# Minibinder design against a putative pre-16S rRNA nuclease

The target is a putative pre-16S rRNA nuclease from Candidatus Moranbacteria, possibly a single domain of the protein.

Target sequence: MEDKKNYLGIDWGATNIGVALAHSETGVALPLRTLPNDKNTVAILGDIIVSENIGTVVIGKPSYEHQEEKEHPGETLGKLLAEQFSIQVEYQNEMFTTKMAQANLLEQGIKHSSKNNDEEAARIILQEWLAKKES

The starting design is a helical minibinder of 67 residues: NSYFVREIEQAGQIIFRKVKDPKKLKKILKYQLDYLKQALADLEEAGNPRLVRILEKLIRKVKKYLQ

A model of the two together, with the target as the first chain:
């Protein structure tokens, strides 16, 4: 057995992209960084995908009852990444993960900048997806 | 009981238990140390001294390994 591929978690936002990383041998998601959401985002994510040996990217997808016919912008990002970097893209329903992230931070009295919130949301998205994969 | 701190403690235990390659372990622990430092700063601002002491202990363990 040679190299195992790792996992990247993404919390898509119109202004910022939260990024988290989990190494395959641990299954533990850790926050990595926040990126601006602009024309350089795909290239920067591609660099991370290569440098961290990523095989699967997990992107948060909110549930919109009256807008389920419309593609979420995170899905557009996911398609671009799959096309350009030969990786698997998975989606995690955010209905509970964003509320859980906010509740965890509020329970501790923790105040976060929008940067910290984006990374923690990405971490929770990835960690929840990993937990479902193991069950 | 704080689920946040318990989750962080469990993450550290898993990382140390499952990562066998010392170079990879140091790389992963650097990411964890960044997370622990951010969490510590937030808990210090919130005025939660018990949780601060728990995070300080975890940070010392990680730093000792990385030196």
């Amino acid at each position: 057995m040679e190299d195992k591929k790792n996992y990247l978690g993404i919390d898509w936002g119109a202004t910022n992209i939260g990024v988290a990383l989990a190494h395959s041998e641990t299954g533990v998601a850790l926050p990595l960084r926040t990126l601006p959401n602009d024309k350089n985002t795909v290239a920067i994510l591609g660099d991370i995908i290569v440098s961290e040996n990523i095989g699967t990217v997990v992107i948060g997808k909110p549930s919109y009852e009256h807008q389920e016919e419309k593609e979420h912008p995170g899905e557009t990002l996911g398609k671009l990444l799959a096309e350009q970097f030969s990786i698997q893209v998975e989606y995690q329903n955010e209905m509970f993960t964003t509320k859980m992230a906010q509740a965890n931070l509020l329970e501790q009295g923790i105040k976060h900048s929008s940067k910290n919130n984006d990374e923690e949301a990405a971490r929770i998205i990835l960690q929840e997806w990993l937990a479902k994969k193991e069950s | 009981n704080s689920y946040f701190v318990r989750e962080i403690e469990q993450a550290g235990q898993i990382i140390f238990r499952k990562v066998k390659d010392p170079k990879k372990l140091k790389k992963i622990l650097k990411y964890q140390l960044d997370y622990l430092k951010q969490a510590l700063a937030d808990l210090e601002e919130a005025g939660n001294p018990r949780l601060v002491r728990i995070l300080e202990k975890l940070i010392r363990k990680v730093k000792k390994y990385l030196q």

The target's site includes a strand-and-loop surface running from Leu21 to Leu32, with Glu52 nearby, and a region containing Leu105, Gln108, Ile110, Glu120 and Arg123. The binder meets it with its first two helices.

All structures and binding effects here, however plausible, are computed rather than measured. Each candidate is made from the best design so far, called the parent, and compared with it.

## 1. S2D and I14L

Computed against the parent, S2D with I14L is about flat for binding. Binder position 2 only grazes the target's Gln108 as either serine or aspartate. In the first helix, Ile14 rests on the target's Thr26 and Val28, while leucine keeps only Val28. This edge seems to tolerate a similar hydrophobic shape. Neither change is kept.

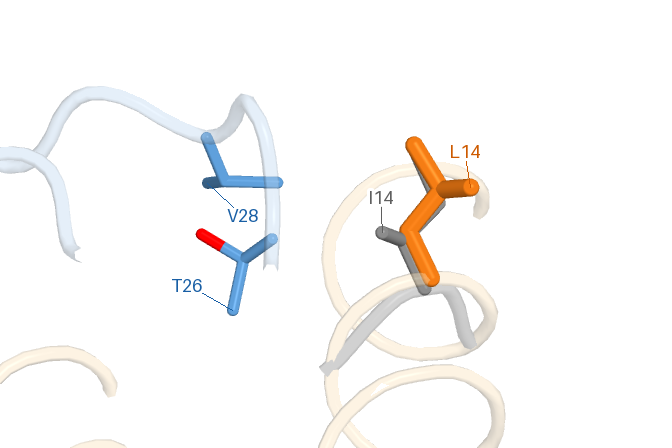
I14L beside target Thr26 and Val28, with the old side chain gray, the new one orange and target residues blue. Only one of the repeated predictions is pictured each time, with dashes for its possible hydrogen bonds; only those that persist from model to model count as bonds in the text.

## 2. E7M

With E7M, predicted binding deteriorates sharply. Glu7, in the binder's first helix, forms a salt bridge with the target's Arg123. Methionine has no charge to offer the arginine, which probably explains why no reliable pose emerges.

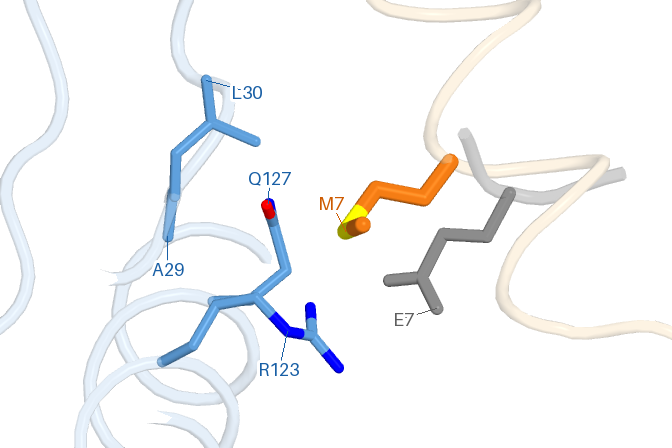
E7M with target Ala29, Leu30, Arg123 and Gln127.

## 3. Q13R and K24T

Q13R with K24T is a predicted gain for binding. Binder position 13 has no lasting target contact before or after. In the second helix, Lys24 packs and forms a salt bridge with the target's Glu25; the shorter threonine sits against the target's His23 instead, while binder Tyr31 loses its contact with that histidine. The salt bridge appears dispensable, although neither change can be credited alone. This candidate becomes the parent.

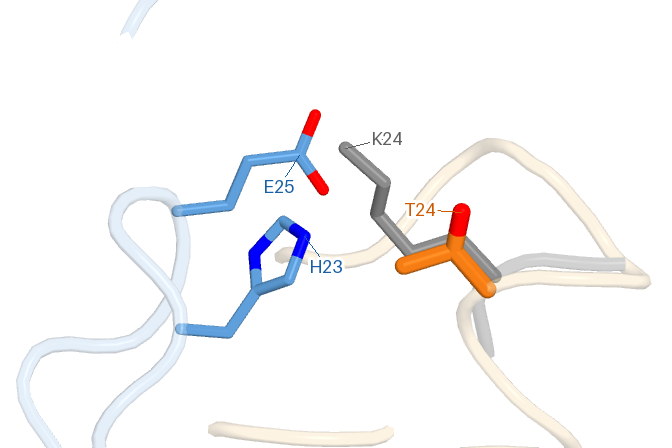
K24T with target His23 and Glu25.

## 4. A39Y and D42E

In summary, A39Y with D42E is a large predicted setback, with no dependable pose. In the parent's second helix, Ala39 makes no steady target contact and Asp42 lies against the target's Ile110. Both replacements are larger, so crowding is possible, but this pair cannot show which matters.

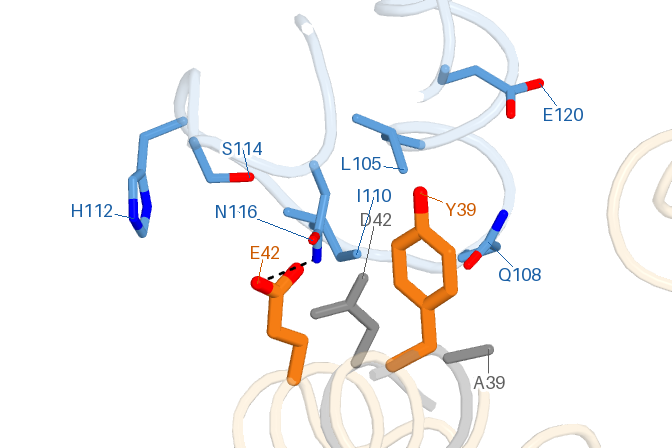
D42E and A39Y with target Leu105, Gln108, Ile110, Asn116 and Glu120.

## 5. Y35A and D42E

Binding to the target after Y35A and D42E is greatly reduced in the prediction, and the binder cannot be placed with confidence. Its Tyr35 packs against the target's Pro31, Glu120 and Arg123, and hydrogen-bonds to the two charged residues. Alanine removes both ring and hydroxyl, a likely cost, though lengthening binder Asp42 beside the target's Ile110 may contribute.

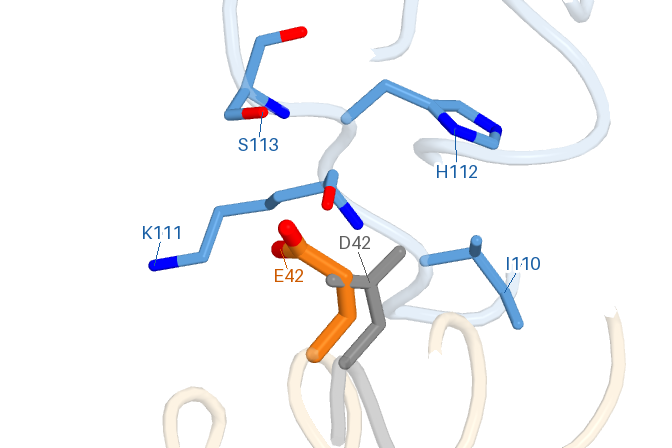
D42E laid onto the parent's pose, near target Ile110, Lys111, His112 and Ser113.

## 6. I15S and N48F

Upon I15S and N48F, the complex is predicted to form far less readily, with no clear pose. Binder Ile15 covers the target's Val28, a hydrophobic contact that small, polar serine would supply poorly. Binder Asn48, in a loop, only brushes the target's Gln108, and phenylalanine adds bulk there. Either could be responsible.

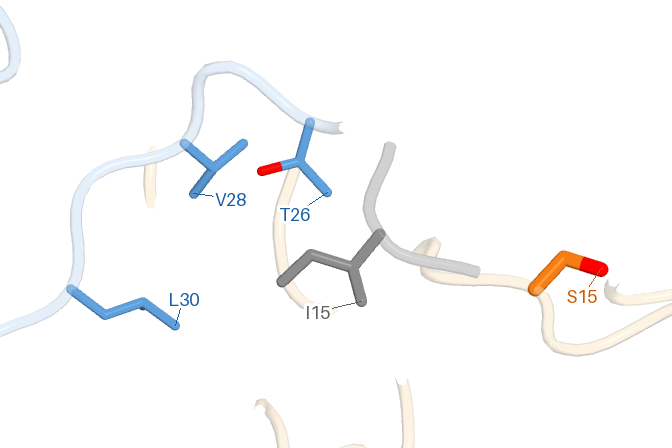
I15S laid onto the parent's pose, near target Thr26, Val28 and Leu30.

## 7. K27L

Computed against the parent, K27L is strongly negative for binding and leaves the pose uncertain. Lys27, in the binder's second helix, forms a salt bridge with the target's Glu52. Leucine cannot pair with a carboxylate, so the lost charge is the likely cause.

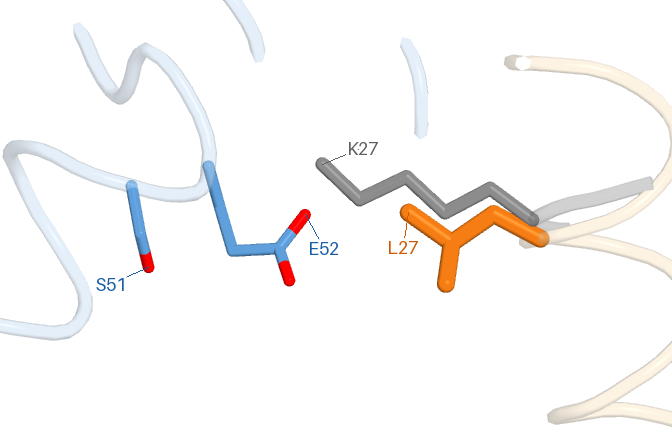
K27L laid onto the parent's pose, near target Ser51 and Glu52.

## 8. A39Y

With A39Y alone, predicted binding deteriorates severely. Unlike alanine, the tyrosine reaches the target's Gln108 and Ile110. Binder Phe4 also gains contact with the target's Glu120, and binder Leu51 with its Gln108. However, binder Gln32 leaves the target's Leu30, and binder Tyr35 loses its hydrogen bond to the target's Arg123.

The bulky ring seems to buy new contacts by disturbing more valuable ones. It could also account for candidate 4 without any effect from D42E.

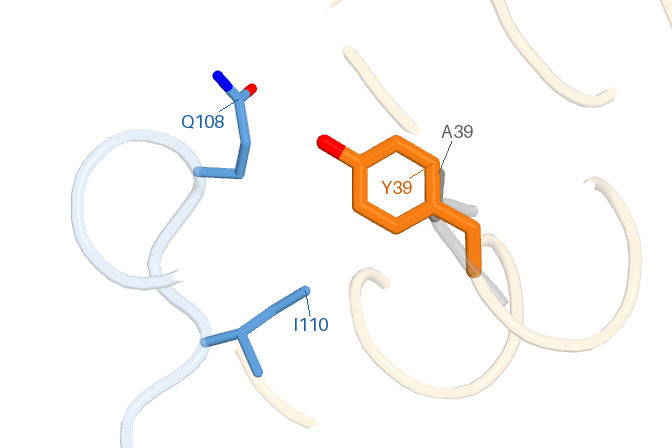
A39Y with target Gln108 and Ile110.

## 9. A11G and Y31W

A11G with Y31W is a large predicted loss for binding, and no convincing pose is found. Binder Tyr31 packs on the target's Leu21, Leu32 and Glu52, hydrogen-bonding to the last; tryptophan may be too large for that space. Binder Ala11 has only slight contact with the target's Val28, but glycine could loosen the first helix. The effects cannot be separated.

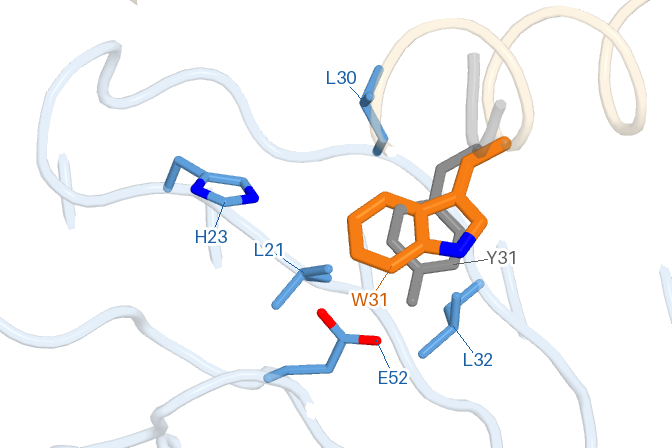
Y31W with target Leu21, His23, Leu30, Leu32 and Glu52.

## 10. A11Q and K27R

The prediction for A11Q with K27R sums up as a setback. Binder Gln11 packs against the target's Val28 more fully than alanine does. Binder Arg27 preserves the salt bridge to the target's Glu52 and adds a hydrogen bond to the backbone of its Ser51. Elsewhere, binder Ala46 loses the target's Gly109. These mostly favorable-looking contacts do not explain the result.

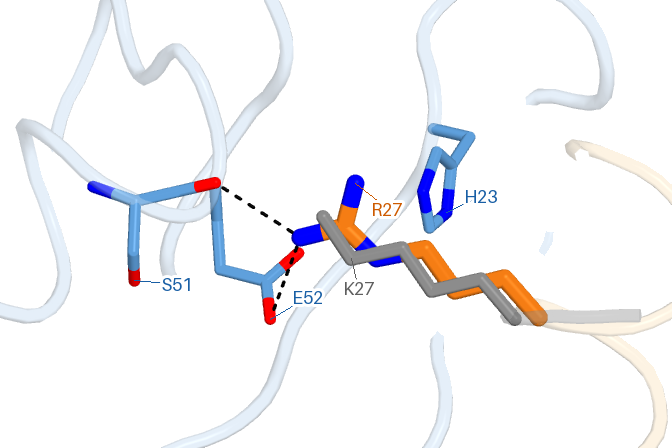
K27R with target His23, Ser51 and Glu52.

## 11. Y35K

Modelled binding to the target after Y35K is much reduced, without a trustworthy pose. Lysine lacks the flat ring that binder Tyr35 lays against the target's Pro31. It could pair with the target's Glu120, but would bring positive charge close to Arg123, whereas a tyrosine hydroxyl suits both.

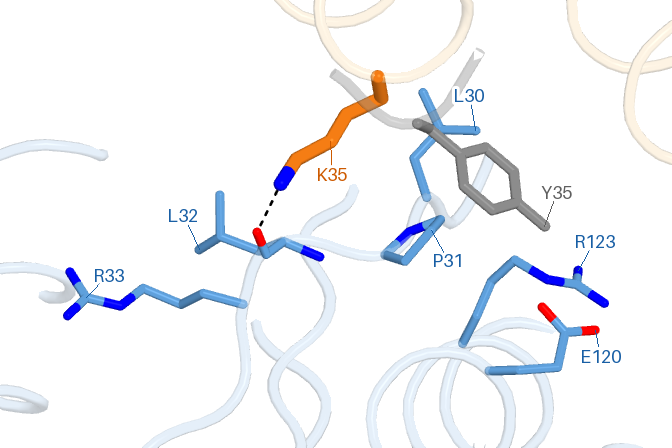
Y35K with target Pro31, Glu120, Arg123 and their neighbors.

## 12. F4T

Upon F4T, the modelled complex forms less readily. Phe4, at the start of the binder's first helix, covers the target's Leu105 and Ile110. Threonine makes no lasting contact, and binder Ser2 loses a hydrogen bond to the target's Gln108. This hydrophobic patch appears to need a larger nonpolar partner.

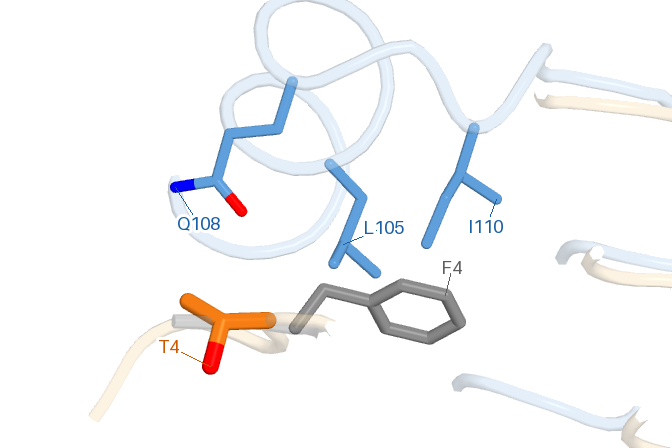
F4T with target Leu105, Gln108 and Ile110.

## 13. I28K

Computed against the parent, I28K is heavily negative for binding, and the binder finds no settled placement. Its Ile28, in the second helix, packs against the target's His23. A flexible, charged lysine is probably a poor substitute for that compact nonpolar surface.

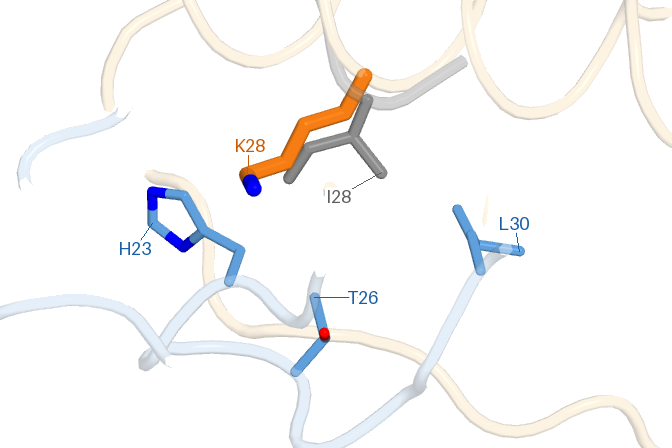
I28K laid onto the parent's pose, near target His23, Thr26 and Leu30.

## 14. L43K

With L43K, expected binding deteriorates. Leu43, late in the binder's second helix, packs on the target's Ile110. Lysine instead lies against the target's Gln108 and hydrogen-bonds to the backbone of its Glu107, while binder Ser2 loses its bond to Gln108. The new polar contact apparently fails to repay the lost hydrophobic packing.

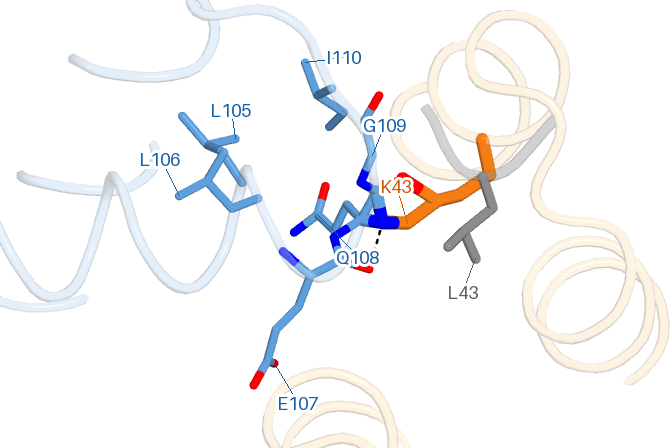
L43K with target residues Leu105 through Ile110.

## 15. N1H and Y35F

N1H with Y35F is a major predicted loss for binding. Binder position 1 has no steady target contact in either form. Binder Phe35 still packs on the target's Pro31 and Arg123 and adds Leu30, while binder Leu51 reaches the target's Gln108. Without the hydroxyl, however, the hydrogen bonds to the target's Glu120 and Arg123 vanish. That is the likeliest explanation, although N1H is not tested separately.

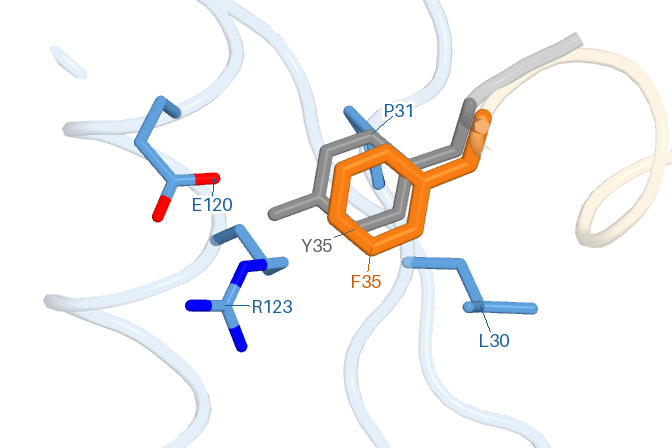
Y35F with target Leu30, Pro31, Glu120 and Arg123.

## 16. V19F and D42W

In summary, V19F with D42W is a severe predicted setback that yields no reliable pose. Val19, in a binder loop, skims the target's Glu25 and Thr26, and binder Asp42 lies against the target's Ile110. Large aromatic rings may not fit at one or both places.

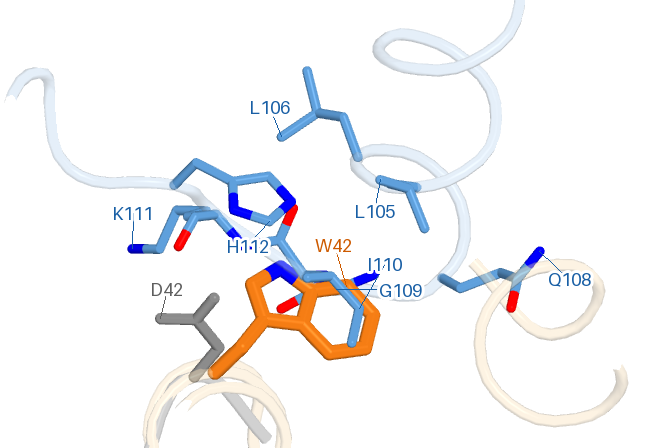
D42W laid onto the parent's pose, near target Leu105, Gln108, Ile110 and Lys111.

## 17. N1S and Y31L

Predicted binding to the target after N1S and Y31L is improved. Binder Ser1 just reaches the target's Gln108, where asparagine has no steady contact. Binder Leu31 gives up tyrosine's packing and hydrogen bond with the target's Glu52, but keeps its Leu21 and Leu32 and adds Leu30. An aliphatic side chain plausibly suits this leucine cluster better, though the changes are not separated. Both pass into the new parent.

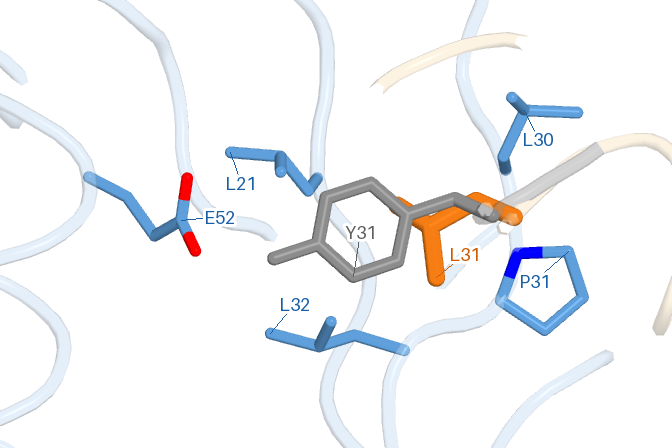
Y31L with target Leu21, Leu30, Pro31, Leu32 and Glu52.

## 18. Q32L

Upon Q32L, the complex is predicted to form more readily. Binder position 32 packs on the target's Leu30 before and after, but leucine replaces a polar amide with a nonpolar surface, probably a better match. Binder Phe4 also gains a backbone hydrogen bond to the target's Gln108. The change is kept.

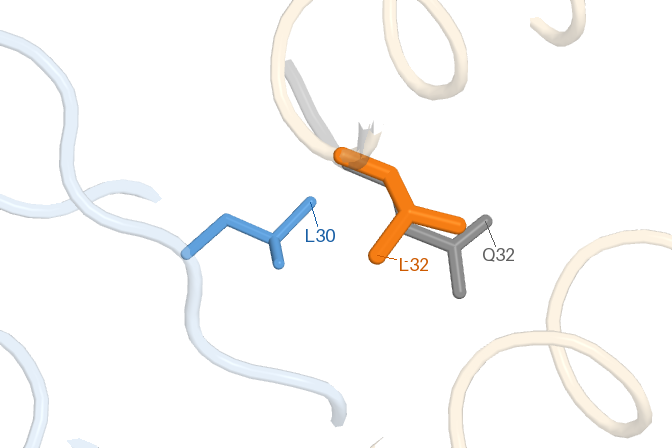
Q32L with target Leu30.

## The resulting design

The best design is candidate 18, which carries N1S, Q13R, K24T, Y31L and Q32L. It has a confidently modelled interface and is predicted to bind far better than the starting design.

Final sequence: SSYFVREIEQAGRIIFRKVKDPKTLKKILKLLLDYLKQALADLEEAGNPRLVRILEKLIRKVKKYLQ

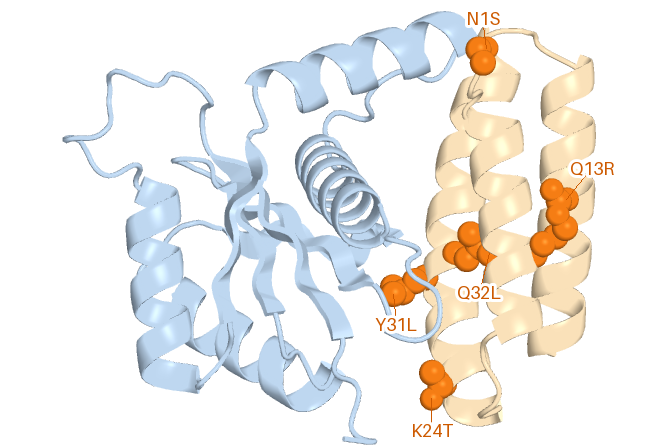
The final complex, with the target pale blue, the binder pale orange and side chains that differ from the start as orange spheres.

## What the target wants from a binder

The predictions favor nonpolar packing along the target's hydrophobic surfaces: binder Leu31 and Leu32 at the leucine cluster, Ile28 against His23, and Phe4 and Leu43 around Ile110. Binder Ile14 and Ile15 cover the target's Thr26 and Val28, with leucine apparently tolerated at position 14.

They also favor selected polar partners. Binder Tyr35 offers both a ring and a hydroxyl to the target's Pro31, Glu120 and Arg123, and binder Lys27 pairs with the target's Glu52. Binder Glu7 is worth retaining, although its salt bridge to the target's Arg123 is not evident in the final model. The salt bridge from binder position 24 seems expendable.

The predictions disfavor removing the charge at binder positions 7 or 27, putting lysine at 28, 35 or 43, shrinking Phe4 to threonine, and replacing Ala39 with a bulky ring. Enlarging binder Asp42 appears only in poorly faring pairs, so its own effect remains uncertain. Added contacts alone are a weak guide, especially when they displace existing packing or the hydrogen bonds of binder Tyr35.